# A minibinder for a bacterial DUF6566 protein

The target was a bacterial protein containing a DUF6566 domain, and the sequence used here may represent just that domain. Its binding site ran across several strands, took in the loops adjoining them and reached the side of a helix.

Target sequence: MQYFKGRSHAMNGIPYKGYEIRPTPMQLADTGEWNMELYISKDSGNEITERKFSAGNTFTTKEEAIQHCINFGKQIIDGKSENCTVADL

The starting design was a 94-residue minibinder: QPAEDDNQAFPEPDPNSGGAVPSRVAIVNEVRAAILRILEARRLPPSPAGRRRAIAEQVARVARRRGVKLPKAFARYVRLKGRLYLQELLRARQ

The two are predicted to dock like this:
Amino acid sequence: MQYFKGRSHAMNGIPYKGYEIRPTPMQLADTGEWNMELYISKDSGNEITERKFSAGNTFTTKEEAIQHCINFGKQIIDGKSENCTVADL
Amino acid sequence: QPAEDDNQAFPEPDPNSGGAVPSRVAIVNEVRAAILRILEARRLPPSPAGRRRAIAEQVARVARRRGVKLPKAFARYVRLKGRLYLQELLRARQ
């Protein structure tokens, strides 16, 4: 797998409570639906740490998947997720 | 959008982790191995819907073999990981 990313944009993620939520949904070839997949990162000044999360839900449009990624990322950061945390980043 | 399990995401494995593999990761890996075996044996159903059913069957078989019941949100997650893996395998063979 070879992909090339140029310079990342500041607009790729959503800032929230000192973290950055970056939706990265992938499209399923068989249905055209999009999954819920995201990174949450934290910049502590000396390093940037991140963690990836995904779910089994799918959505008809990429925009819907992105919105759900943002909403779930906020829930994880708020400590409201049963299986996901970023408190140790 | 389904109301159930909207808040049930799972952390993805860190490939640089040196620790023991969590049970959820082991289950996904076992399902991925089963999918590969079906593809290599040329037993993959021809239709997309049939392929999704075959993946669901493998998830159920893995759970049964391990003697566990998978929560609905996790089972859905494992099935999706299986679908994405099959998609990757088919793309690589073109």

The binder met the site mainly in two places. Its N-terminal loop lay along the target strand carrying Lys52, Phe53 and Ser54, and extended to target Phe72. Its third helix lay across target residues Ser54 to Thr58 and the target loop around Leu28.

All structures and binding effects described here came from computation, and none was measured. Each design was made from the best one so far, called the reference, and compared with it. Substitutions always refer to the binder.

## Helix 3 and the N-terminal loop

Glu88Arg appeared to leave predicted affinity far below that of the starting design, the first reference. The binder's Glu88, in helix 3, had made no steady contact with the target, yet with arginine there the complex could not be modelled reliably. The substitution reversed a charge, but the contacts did not explain why that mattered so much.

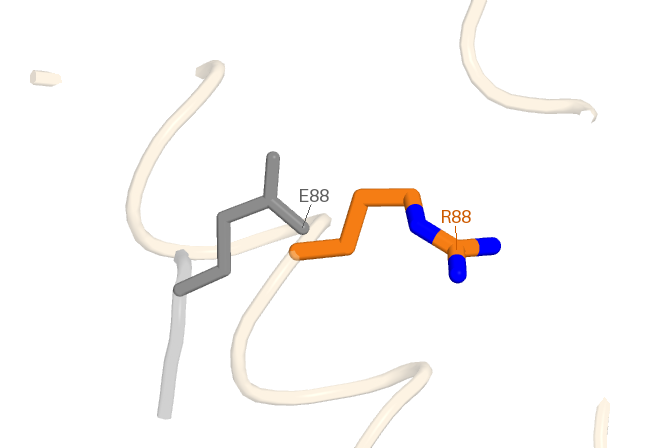
Glu88Arg, with the old side chain in gray and the new one in orange; target residues, blue in these close-ups, are too distant to appear here. Dashes in these pictures mark polar contacts in a single prediction; only those that persist from model to model count as bonds in the text.

The Asn7Tyr + Glu12His + Gln87Tyr variant looked like a much worse binder than the reference in the predictions. In the binder's loop, Asn7 had rested against target Phe72. Glu12 had paired backbone to backbone with target Lys52, touched Lys52 and Phe53, and hydrogen-bonded to Ser54. In helix 3, Gln87 had hydrogen-bonded to the backbone of target Gln27 and Ala29. The variant had no dependable binding position. Rigid rings may have been poor stand-ins for these polar side chains, though no single substitution could be blamed.

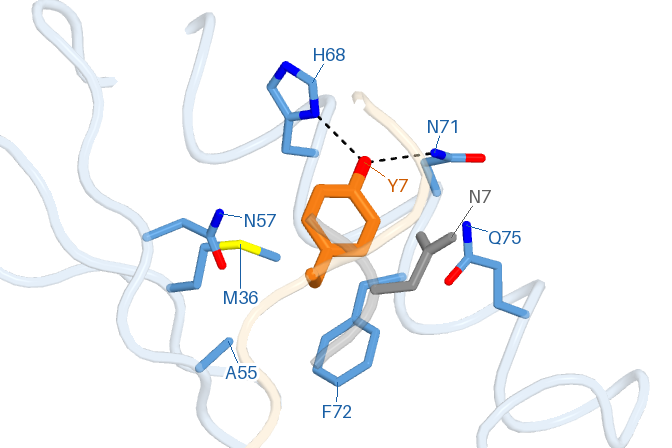
Asn7Tyr, with target residues including Asn57, His68 and Phe72.

The predicted outcome of Asn7Gln + Leu80Met + Gln87Leu was a large loss of binding. The binder's Leu80, in helix 3, had nestled among target Leu28, Gly56 and Thr58. Methionine kept that position hydrophobic but changed its shape, while leucine at 87 had no amide to offer the target's backbone. Either could have contributed, as could the longer side chain at 7, and the variant's placement was too uncertain to tell.

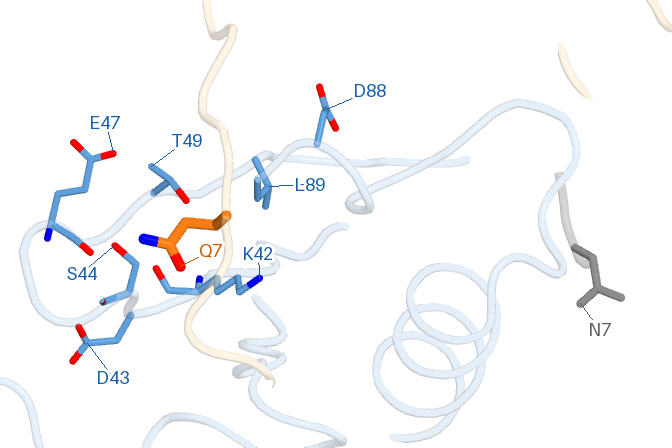
Asn7Gln, with the variant laid onto the earlier design's pose and target residues including Lys42, Asp43 and Glu47 drawn.

For Phe10Val + Arg83Asn + Leu84Ala, the computed result was strongly negative for binding. The binder's Phe10 had made a backbone hydrogen bond with target Ser54 and leaned on target Asn83. In helix 3, Arg83 and Leu84 had both covered target Leu28, and Arg83 had formed a salt bridge with target Asp30. No convincing complex emerged. Every replacement was smaller than the original, so lost surface and lost charge were both plausible causes.

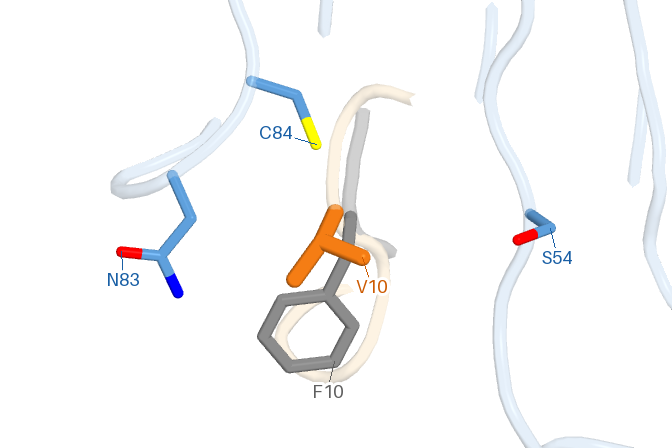
Phe10Val, with target Ser54, Asn83 and Cys84.

## Helix 3 against the target's Asp30 and Gly56

Binding-wise, the Arg83Pro variant was predicted to be severely impaired. Proline could neither pair with target Asp30 nor reach across Leu28 as arginine had, and the model found no trustworthy arrangement for the pair of proteins. Proline also lacks the backbone NH that a helix needs, so the damage may have come from distorting helix 3 as well as from removing the salt bridge.

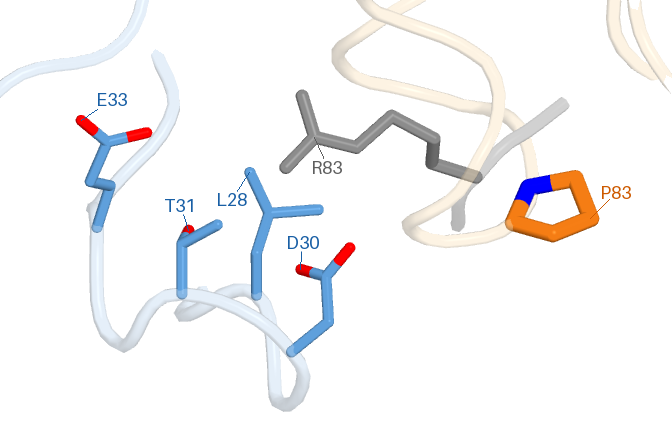
Arg83Pro, laid onto the earlier design's pose, with target Leu28, Asp30, Thr31 and Glu33.

Judged against the reference, the Arg76Tyr variant's modelled hold on the target was far looser. The binder's Arg76, in helix 3, had lain over target Gly56 and Asn57, whereas the tyrosine variant could not be placed with confidence. Glycine leaves the target's backbone exposed, and a long, flexible side chain may have followed that surface better than a stiff ring could.

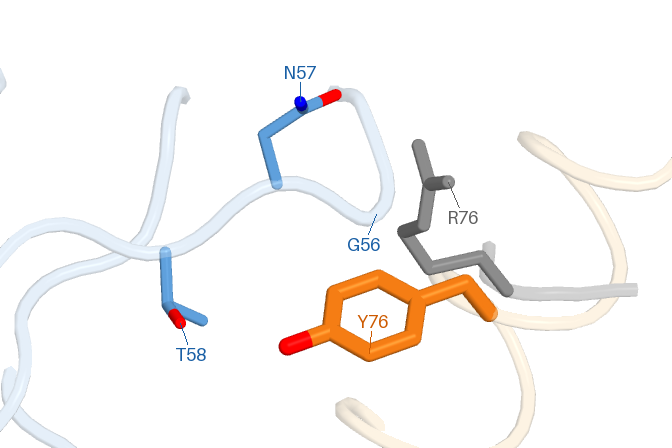
Arg76Tyr, laid onto the earlier design's pose, with target Gly56, Asn57 and Thr58.

## The binder's loops

Ala9Val + Pro11Lys + Glu12His seemed to leave predicted affinity much lower. In the reference, the binder's Ala9 had touched target Phe72 and Pro11 had sat against target Phe53, with Glu12 bound along the same strand. The variant's binding mode was unresolved. Adding a lysine and removing a glutamate made the loop more positive beside target Arg51 and Lys52, which may have been unfavorable, although the extra bulk at 9 was another candidate.

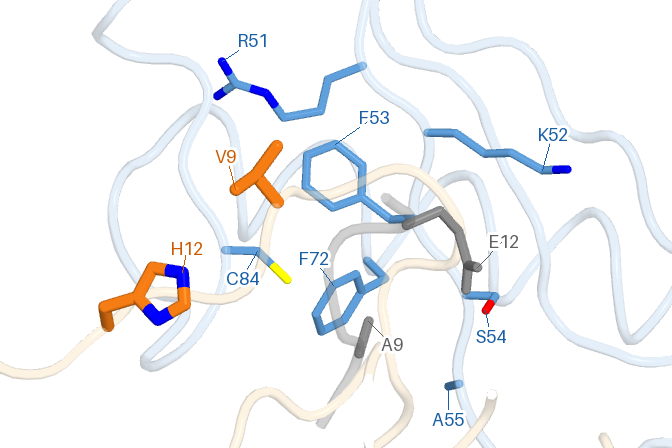
Ala9Val and Glu12His, laid onto the earlier design's pose, with target residues including Lys52, Phe53, Ser54 and Phe72.

On its own, Asn7Gln looked like neither a better nor a worse predicted binder than the reference. Glutamine kept the contact with target Phe72 and added a hydrogen bond to target His68. That bond may have been worth little because both groups could otherwise bond to water. The result also suggested that the earlier loss with Asn7Gln + Leu80Met + Gln87Leu owed more to the helix 3 substitutions. Asn7 stayed in the reference.

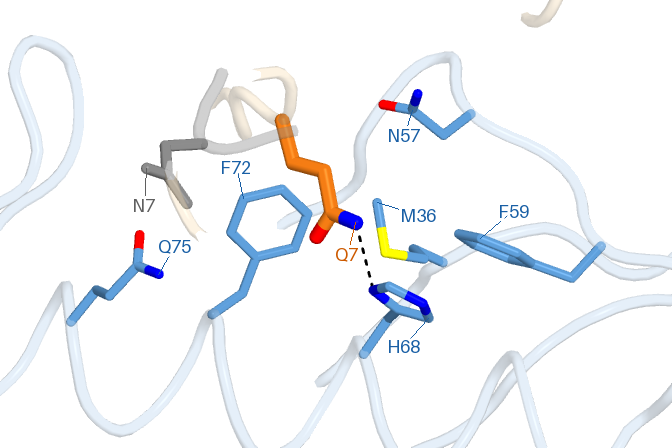
Asn7Gln, with target residues including Asn57, Phe59, His68 and Phe72.

The predicted outcome of Lys69Glu was a gain in binding. Position 69 lay in a binder loop, and neither lysine nor glutamate there touched the target consistently, so direct contacts offered no explanation. An effect on the binder's own shape or overall charge was possible. This design became the reference.

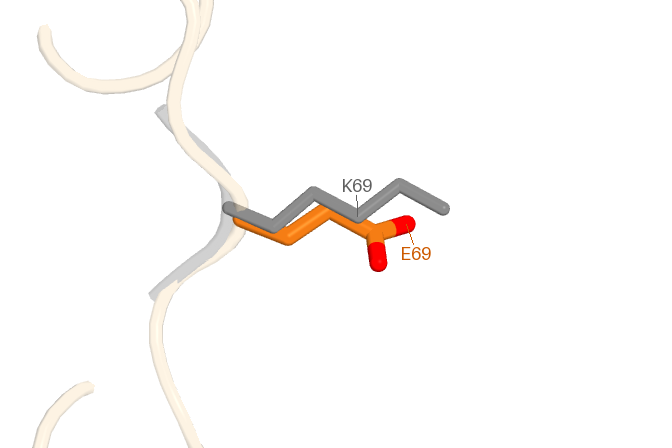
Lys69Glu, with no target residue near enough to be drawn.

The computed result for Asn7Met was positive for binding. In the current reference, the binder's Asn7 had touched target Asn57 and Phe72. Methionine kept both and also reached Phe59 and His68, settling into a largely aromatic patch. Since the similarly long but polar glutamine had made no difference, the benefit probably came from laying a flexible, nonpolar chain against those rings. Met7 joined Glu69 in the reference.

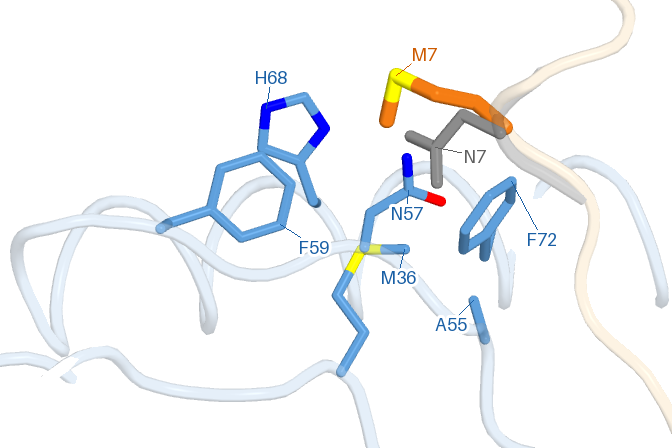
Asn7Met, with target residues including Asn57, Phe59, His68 and Phe72.

## Around the target's Ser54

In terms of predicted binding, the Lys81Arg variant was essentially unchanged. The binder's Lys81, in helix 3, had only grazed target Ser54. Arginine hydrogen-bonded to that serine and formed a salt bridge with target Glu37. The cost of taking these groups out of water and fixing a long side chain in place may have offset the new bonds. The reference kept its lysine.

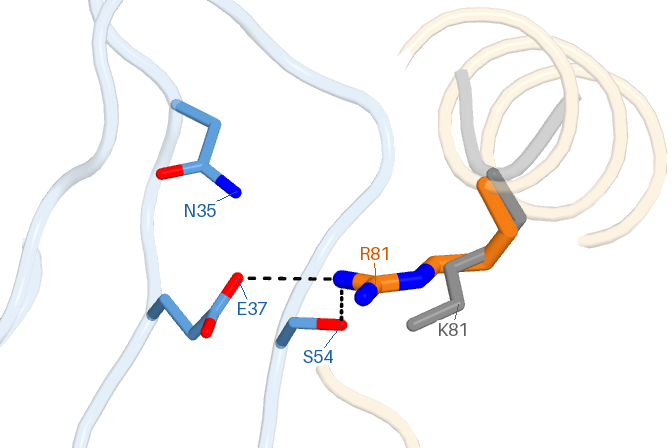
Lys81Arg, with target Asn35, Glu37 and Ser54.

Compared with the reference, the Glu12Tyr + Leu84Ser + Gln87Leu variant had a far weaker predicted grip. It replaced the binder's acid beside target Lys52 and Ser54, put a small polar group where leucine had covered target Leu28, and removed the amide that bonded to the backbone of that target loop. No reliable docked structure resulted. With both halves of the interface altered, the loss could not be traced to one position.

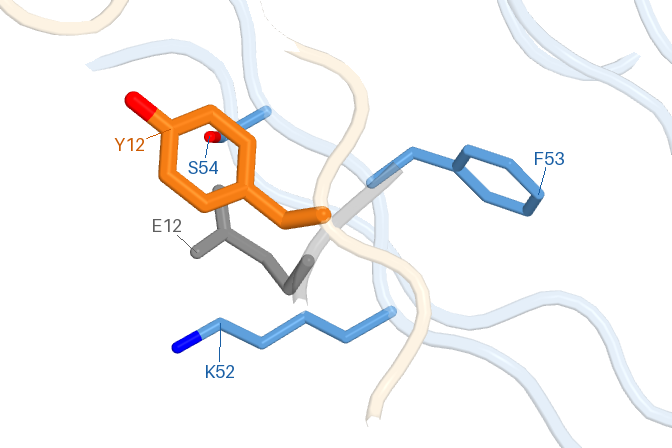
Glu12Tyr, with target Lys52, Phe53 and Ser54.

Lys81Glu appeared to leave predicted affinity lower. Glutamate made a hydrogen bond to target Ser54, which lysine had scarcely reached. However, the binder's Glu12 lost its own bond to that serine and its contact with target Phe53, and the binder's Arg76 came away from target Asn57. The new acid may have competed with Glu12 or been repelled by target Glu37. Both Arg81 and Glu81 had thus gained a hydrogen bond without improving the prediction.

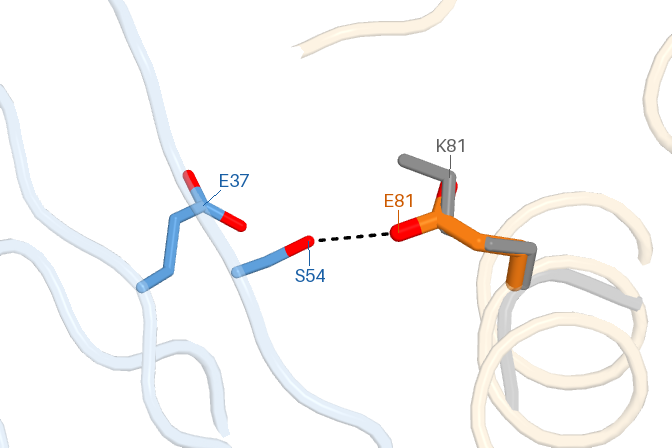
Lys81Glu, with target Glu37 and Ser54.

The Phe10Gln variant looked like a far poorer binder than the reference when modelled. The binder's Phe10 had touched target Asn83 and bonded through its backbone to target Ser54. Glutamine could in principle have made the same backbone bond, yet the variant had no well-defined position on the target. This suggested that the ring itself mattered, perhaps by holding the loop in a shape that could pair with the strand.

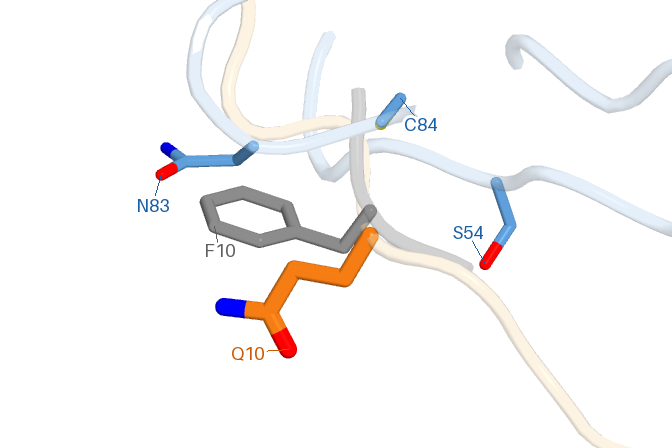
Phe10Gln, with target Ser54, Asn83 and Cys84.

## Helix 3 and the edges of the site

The predicted outcome of Arg76Ile was a steep loss of binding. Arginine's contacts with target Gly56 and Asn57 gave way to a complex too uncertain to interpret. Isoleucine is short and branched, and like tyrosine it is uncharged. Taken together, the two substitutions suggested that this position needed arginine's reach, flexibility or charge.

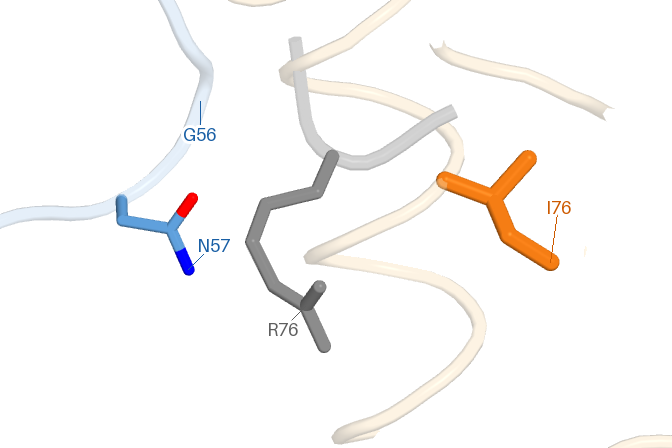
Arg76Ile, laid onto the earlier design's pose, with target Gly56 and Asn57.

For Pro11Glu + Arg42Gly + Leu84Tyr, the computed result was favorable for binding. The binder's Glu11 kept proline's contact with target Phe53 and added a salt bridge to target Arg51. Where Leu84 had touched only target Leu28, tyrosine also reached Met26 and Asn35 and hydrogen-bonded to the Met26 backbone. Position 42, in a binder loop, made no steady contact before or after. Meanwhile, the binder's Gln8 and Phe10 both lost their contacts with target Asn83. The new charge pair and the broader, polar-tipped ring were plausible sources of the gain, but neither was tested alone. All three substitutions were carried into the reference.

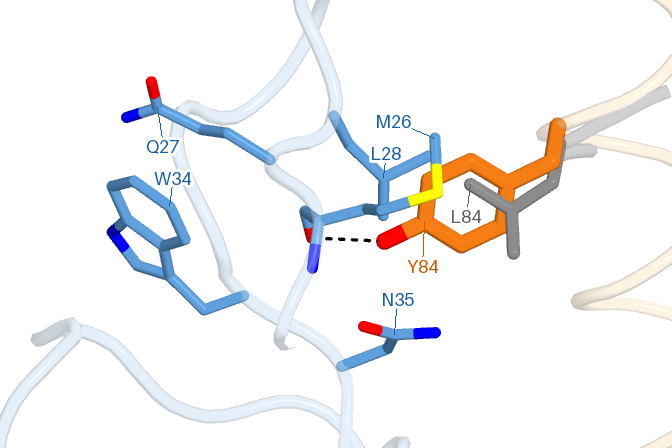
Leu84Tyr, with target Met26, Gln27, Leu28, Trp34 and Asn35.

As for binding, the Arg76Lys + Tyr77Leu + Arg91Leu variant was predicted to be badly impaired. All three positions lay in helix 3. Lys76 still touched target Gly56 but no longer Asn57. Leu77 kept tyrosine's contacts with target Ser54 and Ala55 and added Gly56, while Leu91 gave up arginine's faint contact with target Ala29. These modest shifts did not readily explain so large a drop. The result was consistent with a preference for arginine at 76, though the other substitutions could have been responsible.

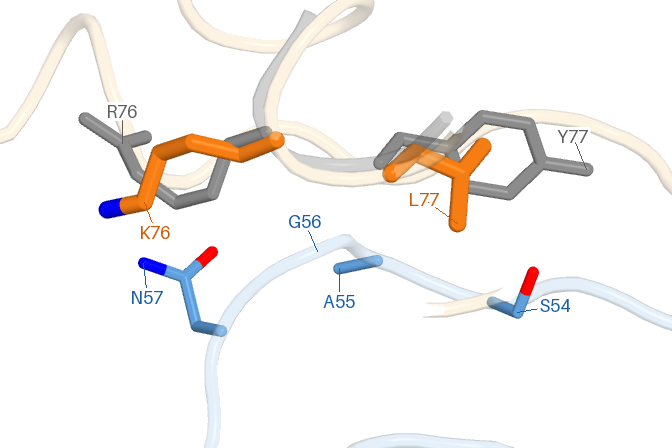
Tyr77Leu and Arg76Lys, with target Ser54, Ala55, Gly56 and Asn57.

## What this target wants from a binder

The best design overall carried Asn7Met + Pro11Glu + Arg42Gly + Lys69Glu + Leu84Tyr. It was predicted to bind far better than the starting design, and its interface was modelled with confidence.

Final sequence: QPAEDDMQAFEEPDPNSGGAVPSRVAIVNEVRAAILRILEAGRLPPSPAGRRRAIAEQVARVARRRGVELPKAFARYVRLKGRYYLQELLRARQ

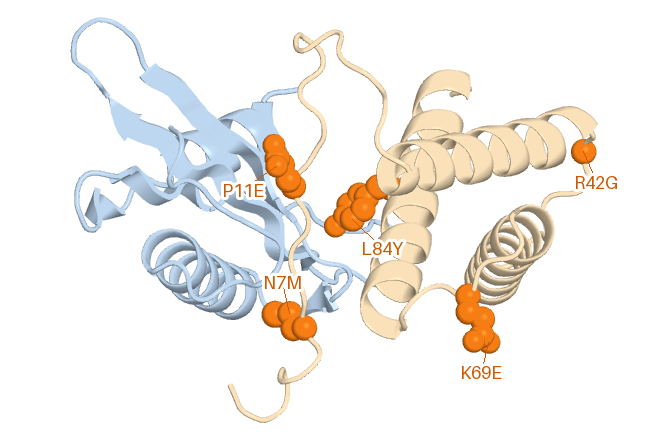
The whole final complex, with the target in pale blue, the binder in pale orange and the side chains that differ from the start as orange spheres.

In the binder's N-terminal loop, the predictions favored a flexible, nonpolar side chain at 7 for the target patch of Phe59, His68 and Phe72. They also favored keeping phenylalanine at 10, with the backbone of residues 10 and 12 paired to target Ser54 and Lys52. Glutamates at 11 and 12 suited the basic stretch at target Arg51 and Lys52, although neither was varied alone.

In helix 3, the predictions favored arginine at 76, over target Gly56 and Asn57, and at 83, where it joined the binder's Arg52 in pairing with target Asp30. The best design laid Tyr77 against target Ser54 and Ala55, and gathered Leu80, Tyr84 and Gln87 around target Leu28, with the last two bonding to that loop's backbone. Evidence for those four residues came only from combined substitutions. Away from the contacts, glutamate was preferred to lysine at 69 and to arginine at 88, for reasons the structures did not reveal.

The predictions argued against proline at 83, an acid at 81, glutamine at 10, and tyrosine or isoleucine at 76. Every design that replaced Glu12 or Gln87 also fared much worse, always alongside other substitutions. An extra hydrogen bond or salt bridge was not in itself enough to raise predicted affinity, and the clearest gain from a single contacting residue came from matching a nonpolar side chain to the target's aromatic surface.